The binder, an antibody Fv, covers a mostly helical surface of an ArnR1-like winged helix-turn-helix domain-containing protein from Caldivirga. This surface mixes exposed leucines with acidic and basic side chains.

Target sequence: MVRRRSRVEIIMEILEYLSEGCSKPTKMSMALNLAYDRLDQMLQQLRGNGLVTYDGDSFCITHKGLELLREYQRFRRLAKSLGIDL

Starting design: VH: EVQLVESGAEVKKPGSSVKVSCKASGDIFDIYTDSWVRQAPGQGLEWMGGIFPYIDKTNYAQKFQGRVTITADESTSTAYMELSSLRSEDTAVYYCARMYRPINREELDKPKKDVWGQGTTVTVSS VL: QSALTQPASVSGSLGQSVTISCTGSSSDIDFYSTFSWYQQHPGKAPNLMIYDTKRQSGVSNRFSGSKSGNTASLTISGLQAEDEADYYCSSLYGRRTIVFGGGTKLTVL

Structure prediction before any mutation:
Amino acid sequence: MVRRRSRVEIIMEILEYLSEGCSKPTKMSMALNLAYDRLDQMLQQLRGNGLVTYDGDSFCITHKGLELLREYQRFRRLAKSLGIDL
Amino acid sequence: EVQLVESGAEVKKPGSSVKVSCKASGDIFDIYTDSWVRQAPGQGLEWMGGIFPYIDKTNYAQKFQGRVTITADESTSTAYMELSSLRSEDTAVYYCARMYRPINREELDKPKKDVWGQGTTVTVSS
Amino acid sequence: QSALTQPASVSGSLGQSVTISCTGSSSDIDFYSTFSWYQQHPGKAPNLMIYDTKRQSGVSNRFSGSKSGNTASLTISGLQAEDEADYYCSSLYGRRTIVFGGGTKLTVL
Repeated sequence: MVRRRSRVEIIMEILEYLSEGCSKPTKMSMALNLAYDRLDQMLQQLRGNGLVTYDGDSFCITHKGLELLREYQRFRRLAKSLGIDL
Repeated sequence: EVQLVESGAEVKKPGSSVKVSCKASGDIFDIYTDSWVRQAPGQGLEWMGGIFPYIDKTNYAQKFQGRVTITADESTSTAYMELSSLRSEDTAVYYCARMYRPINREELDKPKKDVWGQGTTVTVSS
Repeated sequence: QSALTQPASVSGSLGQSVTISCTGSSSDIDFYSTFSWYQQHPGKAPNLMIYDTKRQSGVSNRFSGSKSGNTASLTISGLQAEDEADYYCSSLYGRRTIVFGGGTKLTVL
């Protein structure tokens, strides 16, 4: 059975995708392989936490979202270098 | 103020490799892309690749894929570009540059500054 | 493959205006398809003049940038001798690739 992505993994995929440019939810749903309703719920949560913004057309990452993504990736790199699988 | 200082000029033989360093004073891992751009004599600017530190990704122009490796050492604030299998047409000035990349619409309205190194001349001759 | 197309050269007389165009041929220019304009004098590193349509700090107000669709324009008014240089546009290709136009040599007559 193929493992489902954890909520944290999906959040970080959303942030990474938006770190490469703002995007519309329909494009994101297709690119991230997420049902639109689930993606929208997660985007609204991320927006409420100040990790993304919405400009009336597209979602964009914030500086806070970028910093969270950077810390996540730094943690994963460190864990890997120490032989800890996540 | 951010300044980028590159390593000195190099003369290389065909088939060898060159590794150019780029040391930053100040914060080099903010919202910028650390890029490498070259310019052959009398020719235009050519983007070779760059590091996108917030997403821990390096990307290369197709022309250089397989021959170029770009790395960074955060502890010394230094980036490196290594180009292998050198040919005479690789003779050029090699620049490192912090090229600003906006993350949202709000940043498009702010004045931005790129920072460029002084350039490193690499000459490839037999 | 997508490319940025600039004229190879343009010329203008002292005090006049010139416009340099830069056209992307592909939808691969991303959502923020921000066009940048660089000025390069001989022997010097390129200098960022315009980011998207915004003049950078220290750049004369004689330089202005605009864009429409996949075309950006750099306009230099009140031409002066020191404006004689090479001008490059730049933009994103895809989400992580930067491209430069071929460059335009500006001659001030």

All structures and binding outcomes here are computed, and none has been measured. The prefixes H: and L: mark the binder's heavy and light chains, and target residues have no prefix. Numbering runs sequentially along each chain. Each candidate is made from, and compared with, the best design so far, called the reference.

## Candidate 1: CDR-L1 and CDR-L3

L:F31 rests against C22 in a target loop, while L:G94 has no lasting contact. What do L:F31S and L:G94N do together?

Result: The pair is expected to make little difference, and the starting design remains the reference. Neither new residue engages the target. A salt bridge to E20 passes from L:R95 to H:K57, and H:I55 reaches L69, perhaps offsetting the lost phenylalanine contact.

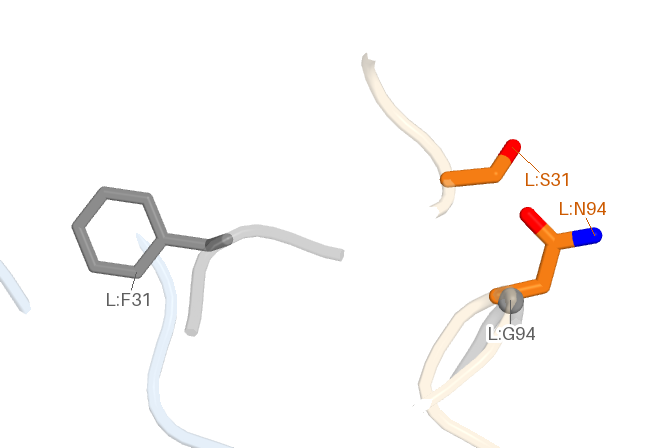
L:F31S and L:G94N, with old side chains gray and new ones orange; target residues, blue in other close-ups, are too distant to appear. Only one of the repeated predictions is pictured each time, with dashes for its possible hydrogen bonds; the text goes by what most predictions agree on, which may be fewer bonds.

## Candidate 2: CDR-H3

H:R105 lies against D55 and forms a salt bridge with it. How does H:R105K fare?

Result: No real change is expected, so arginine stays. Lysine makes the same contacts, suggesting that either positive side chain suits this acidic loop residue.

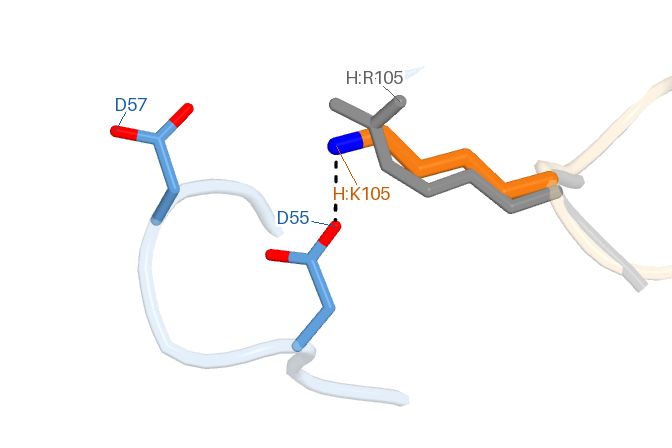
H:R105K beside target D55 and D57.

## Candidate 3: CDR-L3

L:R95 sits against Y17, E20 and G21, hydrogen-bonding to the Y17 and G21 backbones and pairing with the charge of E20. What follows from L:R95K?

Result: The mutation is predicted to be neutral and is not adopted. Lysine still touches Y17 and E20 but lacks the hydrogen bonds and salt bridge, so these appear dispensable in this setting.

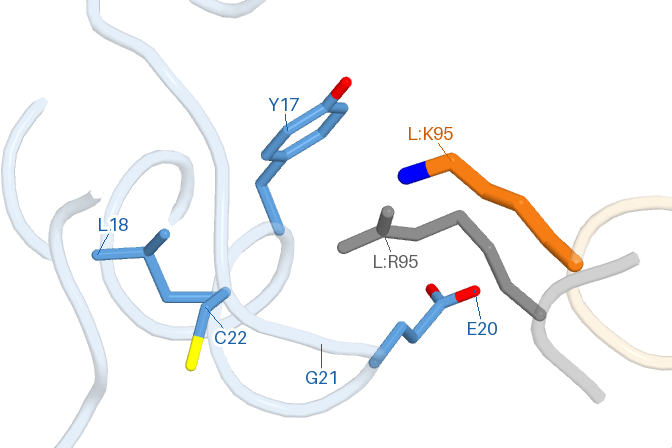
L:R95K with target Y17, E20 and G21.

## Candidate 4: CDR-L3

The neighbouring L:R96 leans on E20 and forms a salt bridge with it. What does L:R96K do?

Result: It is expected to help greatly, and this candidate becomes the reference. Lysine stays against E20 without the salt bridge, and L:R95 loses its own bridge there. Meanwhile CDR-H2 gains packing along a target helix: H:F52 on L66, H:Y54 on E67 and H:I55 on L69. The benefit may come from this closer fit elsewhere.

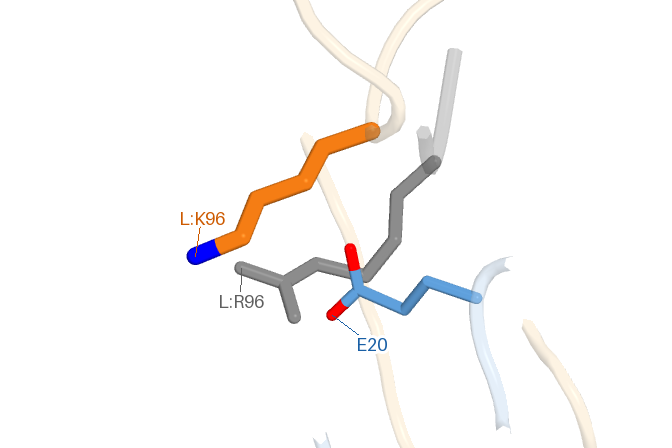
L:R96K next to target E20.

## Candidate 5: CDR-H2

H:Y54 lies across L66, E67 and R70, and its backbone hydrogen-bonds to R70. What is the effect of H:Y54P?

Result: Proline is expected to hurt and is set aside. It touches only L66, and H:K57 loses a salt bridge to E20. Its small, rigid ring probably cannot span the helix surface as tyrosine does.

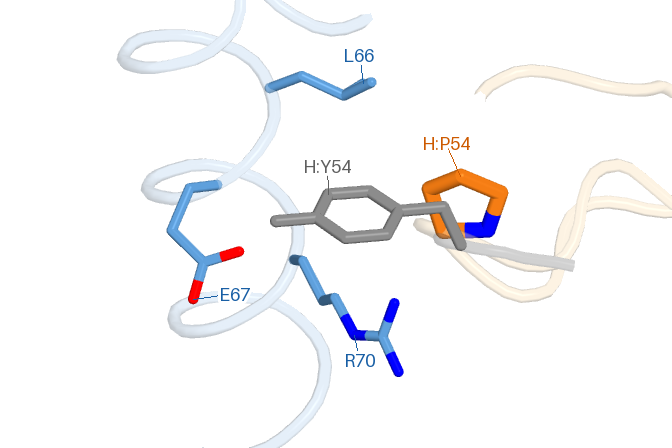
H:Y54P with target L66, E67 and R70.

## Candidate 6: CDR-H2

With H:Y54 still against L66, E67 and R70, how does H:Y54R compare?

Result: This mutation is also expected to hurt, so the reference stands. Arginine keeps L66 and the backbone bond to R70 but gives up packing against E67 and R70. H:F52 and H:I55 lose contacts with the same helix. A flexible, positive chain near R70 seems a poor substitute for a flat aromatic ring.

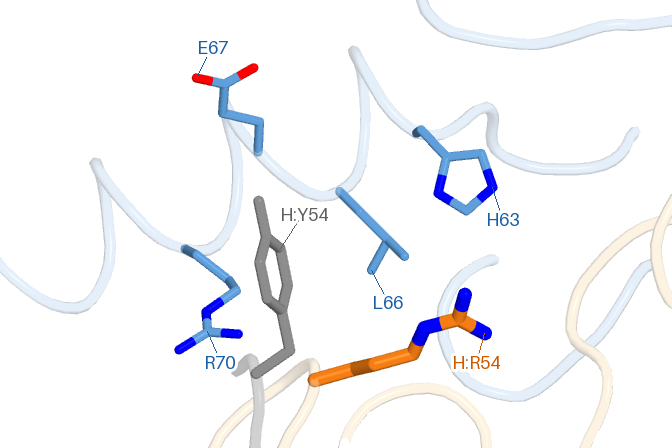
H:Y54R among target H63, L66, E67 and R70.

## Candidate 7: CDR-H3

H:R101 donates a hydrogen bond to the backbone of E20. What happens with H:R101K?

Result: Lysine is expected to help and joins L:R96K in the reference. It only grazes E20, and nothing is gained elsewhere, so the contacts do not explain the improvement.

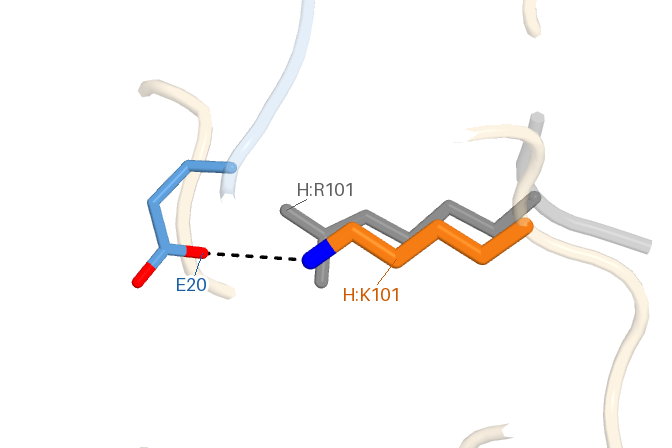
H:R101K near target E20.

## Candidate 8: CDR-H2 and CDR-H3

H:Y54 covers L66, E67 and R70, while H:N104 hydrogen-bonds to the backbone of I61. What comes of combining H:Y54I and H:N104S?

Result: Together they are expected to hurt badly, and neither is kept. Isoleucine holds L66 and R70 but misses E67, while serine merely brushes C60 and I61 without the hydrogen bond. Either loss could matter, and this candidate cannot separate them.

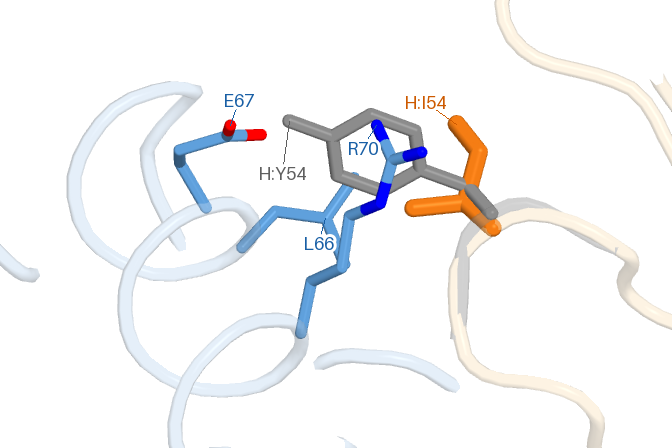
H:Y54I facing target L66, E67 and R70.

## Candidate 9: CDR-H2

H:Y54Q puts a neutral, polar side chain where tyrosine meets L66, E67 and R70. How does the design respond?

Result: Glutamine is expected to hurt, leaving the reference unchanged. Its backbone hydrogen-bonds to R70, but the packing at this position disappears. This again points to the value of tyrosine's broad ring.

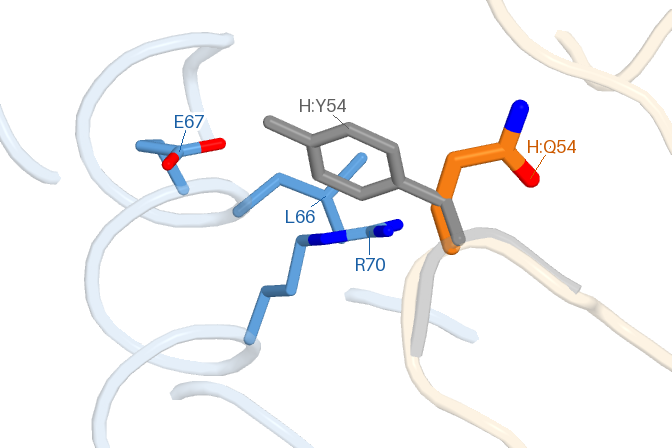
H:Y54Q with target L66, E67 and R70.

## Candidate 10: CDR-H1 and CDR-H3

H:I31 contacts H63 and L66, while H:I103 now only skims L18, S19, G21, C22, I61 and L66. What do H:I31L and H:I103L bring?

Result: The pair is expected to help, and both enter the reference. H:L31 keeps the same partners, while H:L103 settles against I61, H63 and L66. In addition, H:I55 meets L66, H:N104 meets C60, and H:K101 hydrogen-bonds to the S19 backbone. Leucine branches farther from the backbone than isoleucine and may fit this largely nonpolar patch better, though neither mutation can be credited alone.

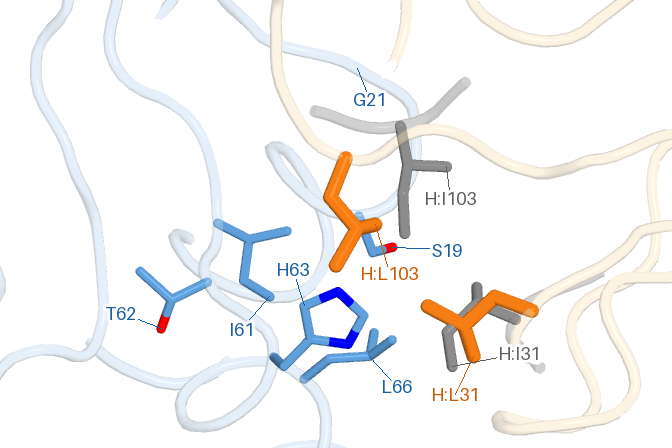
H:I31L and H:I103L around target S19, I61, H63 and L66.

## Candidate 11: CDR-H2 and CDR-L3

H:Y54 spans L66, E67 and R70. L:R95 rests on Y17 and G21 and hydrogen-bonds to their backbones and that of C22. How do H:Y54N and L:R95L fare together?

Result: They are expected to hurt severely and are dropped. Asparagine reaches only L66, and leucine, whose side chain cannot form hydrogen bonds, touches only E20. Losing tyrosine probably contributes, as before, but the share due to L:R95L is unknown.

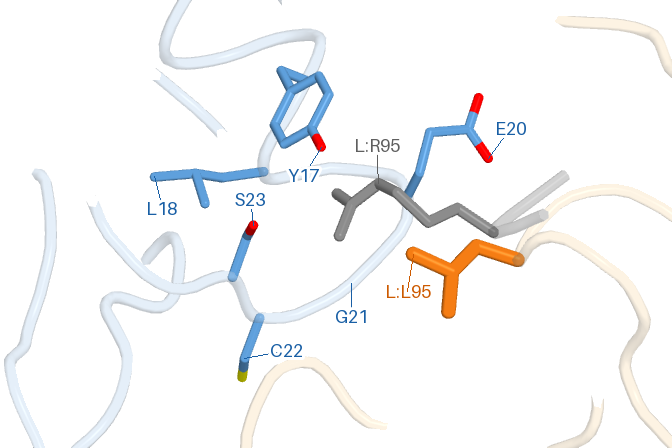
L:R95L beside target Y17, E20, G21 and C22.

## Candidate 12: CDR-H1

H:D30 makes no persistent contact with the target. What does removing its charge through H:D30Q do?

Result: It is expected neither to help nor to hurt, so aspartate remains. Glutamine finds no stable partner either, which likely explains the indifference.

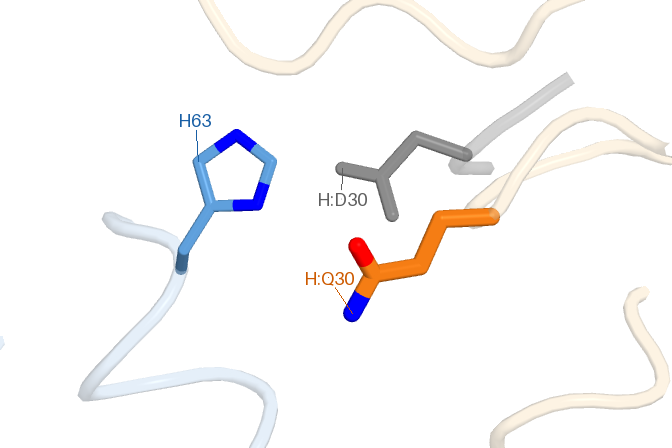
H:D30Q with target H63.

## Candidate 13: CDR-H2

H:K57 forms salt bridges with E16 and E20, a helical turn apart. What is the effect of H:K57T?

Result: Threonine is expected to hurt a great deal, and lysine is retained. The short, uncharged side chain has no steady hold on the target, and H:Y54 slips off E67. This acidic patch appears to need a positive charge with enough reach.

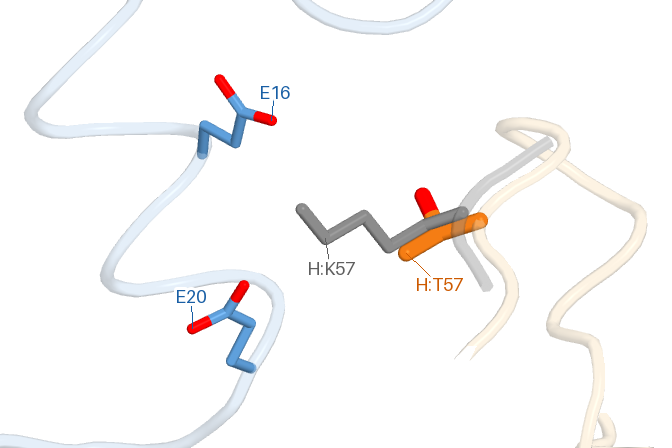
H:K57T opposite target E16 and E20.

## Candidate 14: CDR-H2 and CDR-H3

H:Y54 lies on L66, E67 and R70, and H:R105 pairs with D55. What happens when H:Y54I accompanies H:R105K?

Result: The combination is expected to hurt and is not carried forward. Lysine preserves the salt bridge and nestles against D55, while isoleucine again misses E67, and H:I55 loses L66. Since H:R105K alone is neutral in an earlier reference, H:Y54I is the likelier cause.

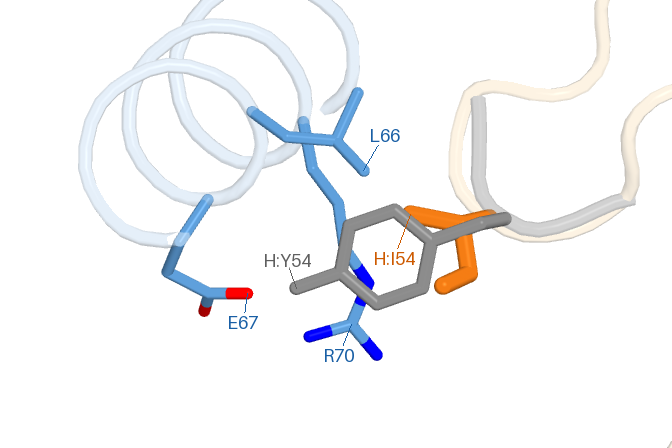
H:Y54I alongside target L66, E67 and R70.

## Candidate 15: CDR-H2

H:F52 presses against L66. How does H:F52S compare?

Result: Serine is expected to hurt sharply, so the reference holds. It makes no lasting target contact, and H:Y54 loses E67 while H:I55 trades L66 for Q73. The phenyl ring probably both covers L66 and supports its neighbours in the loop.

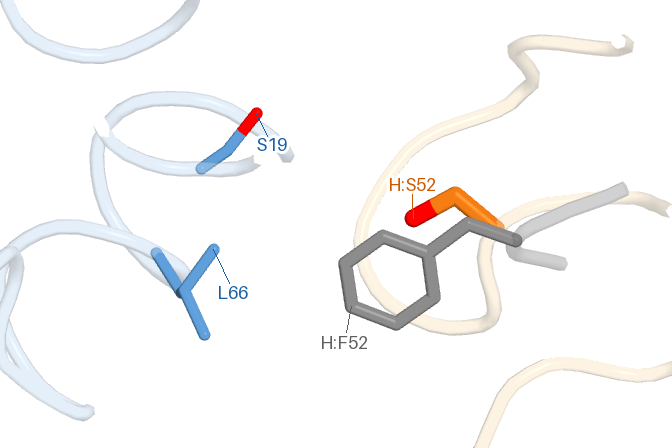
H:F52S with target S19 and L66.

## What the predictions favor

The best design is candidate 10, which carries L:R96K, H:R101K, H:I31L and H:I103L. It is predicted to bind far better than the starting design, and its interface is modelled with confidence.

Final design: VH: EVQLVESGAEVKKPGSSVKVSCKASGDIFDLYTDSWVRQAPGQGLEWMGGIFPYIDKTNYAQKFQGRVTITADESTSTAYMELSSLRSEDTAVYYCARMYKPLNREELDKPKKDVWGQGTTVTVSS VL: QSALTQPASVSGSLGQSVTISCTGSSSDIDFYSTFSWYQQHPGKAPNLMIYDTKRQSGVSNRFSGSKSGNTASLTISGLQAEDEADYYCSSLYGRKTIVFGGGTKLTVL

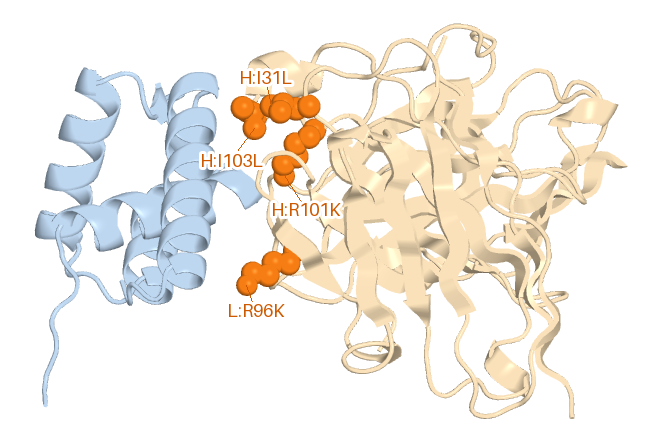
The final complex, with the target pale blue, the binder pale orange and side chains that differ from the start as orange spheres.

The predictions favor a nonpolar cluster around target L66. It has aromatic rings at H:F52 and H:Y54, with H:I55 alongside, and the leucines H:L31 and H:L103, tested only together, extend it toward H63.

Around this cluster they favor complementary charges, most clearly H:K57 against E16 and E20. Either arginine or lysine at H:105 suits D55. H:D56 pairs with R77 and framework residue H:E74 with R70, though neither is tested. Lysine is preferred to arginine at L:96 and H:101, near S19 and E20, while L:95 accepts either.

The changes to avoid are replacing the CDR-H2 rings with the nonaromatic side chains tried here and putting a short, neutral residue at H:57. H:N104S and L:R95L also merit caution, although each is tested only alongside the loss of H:Y54.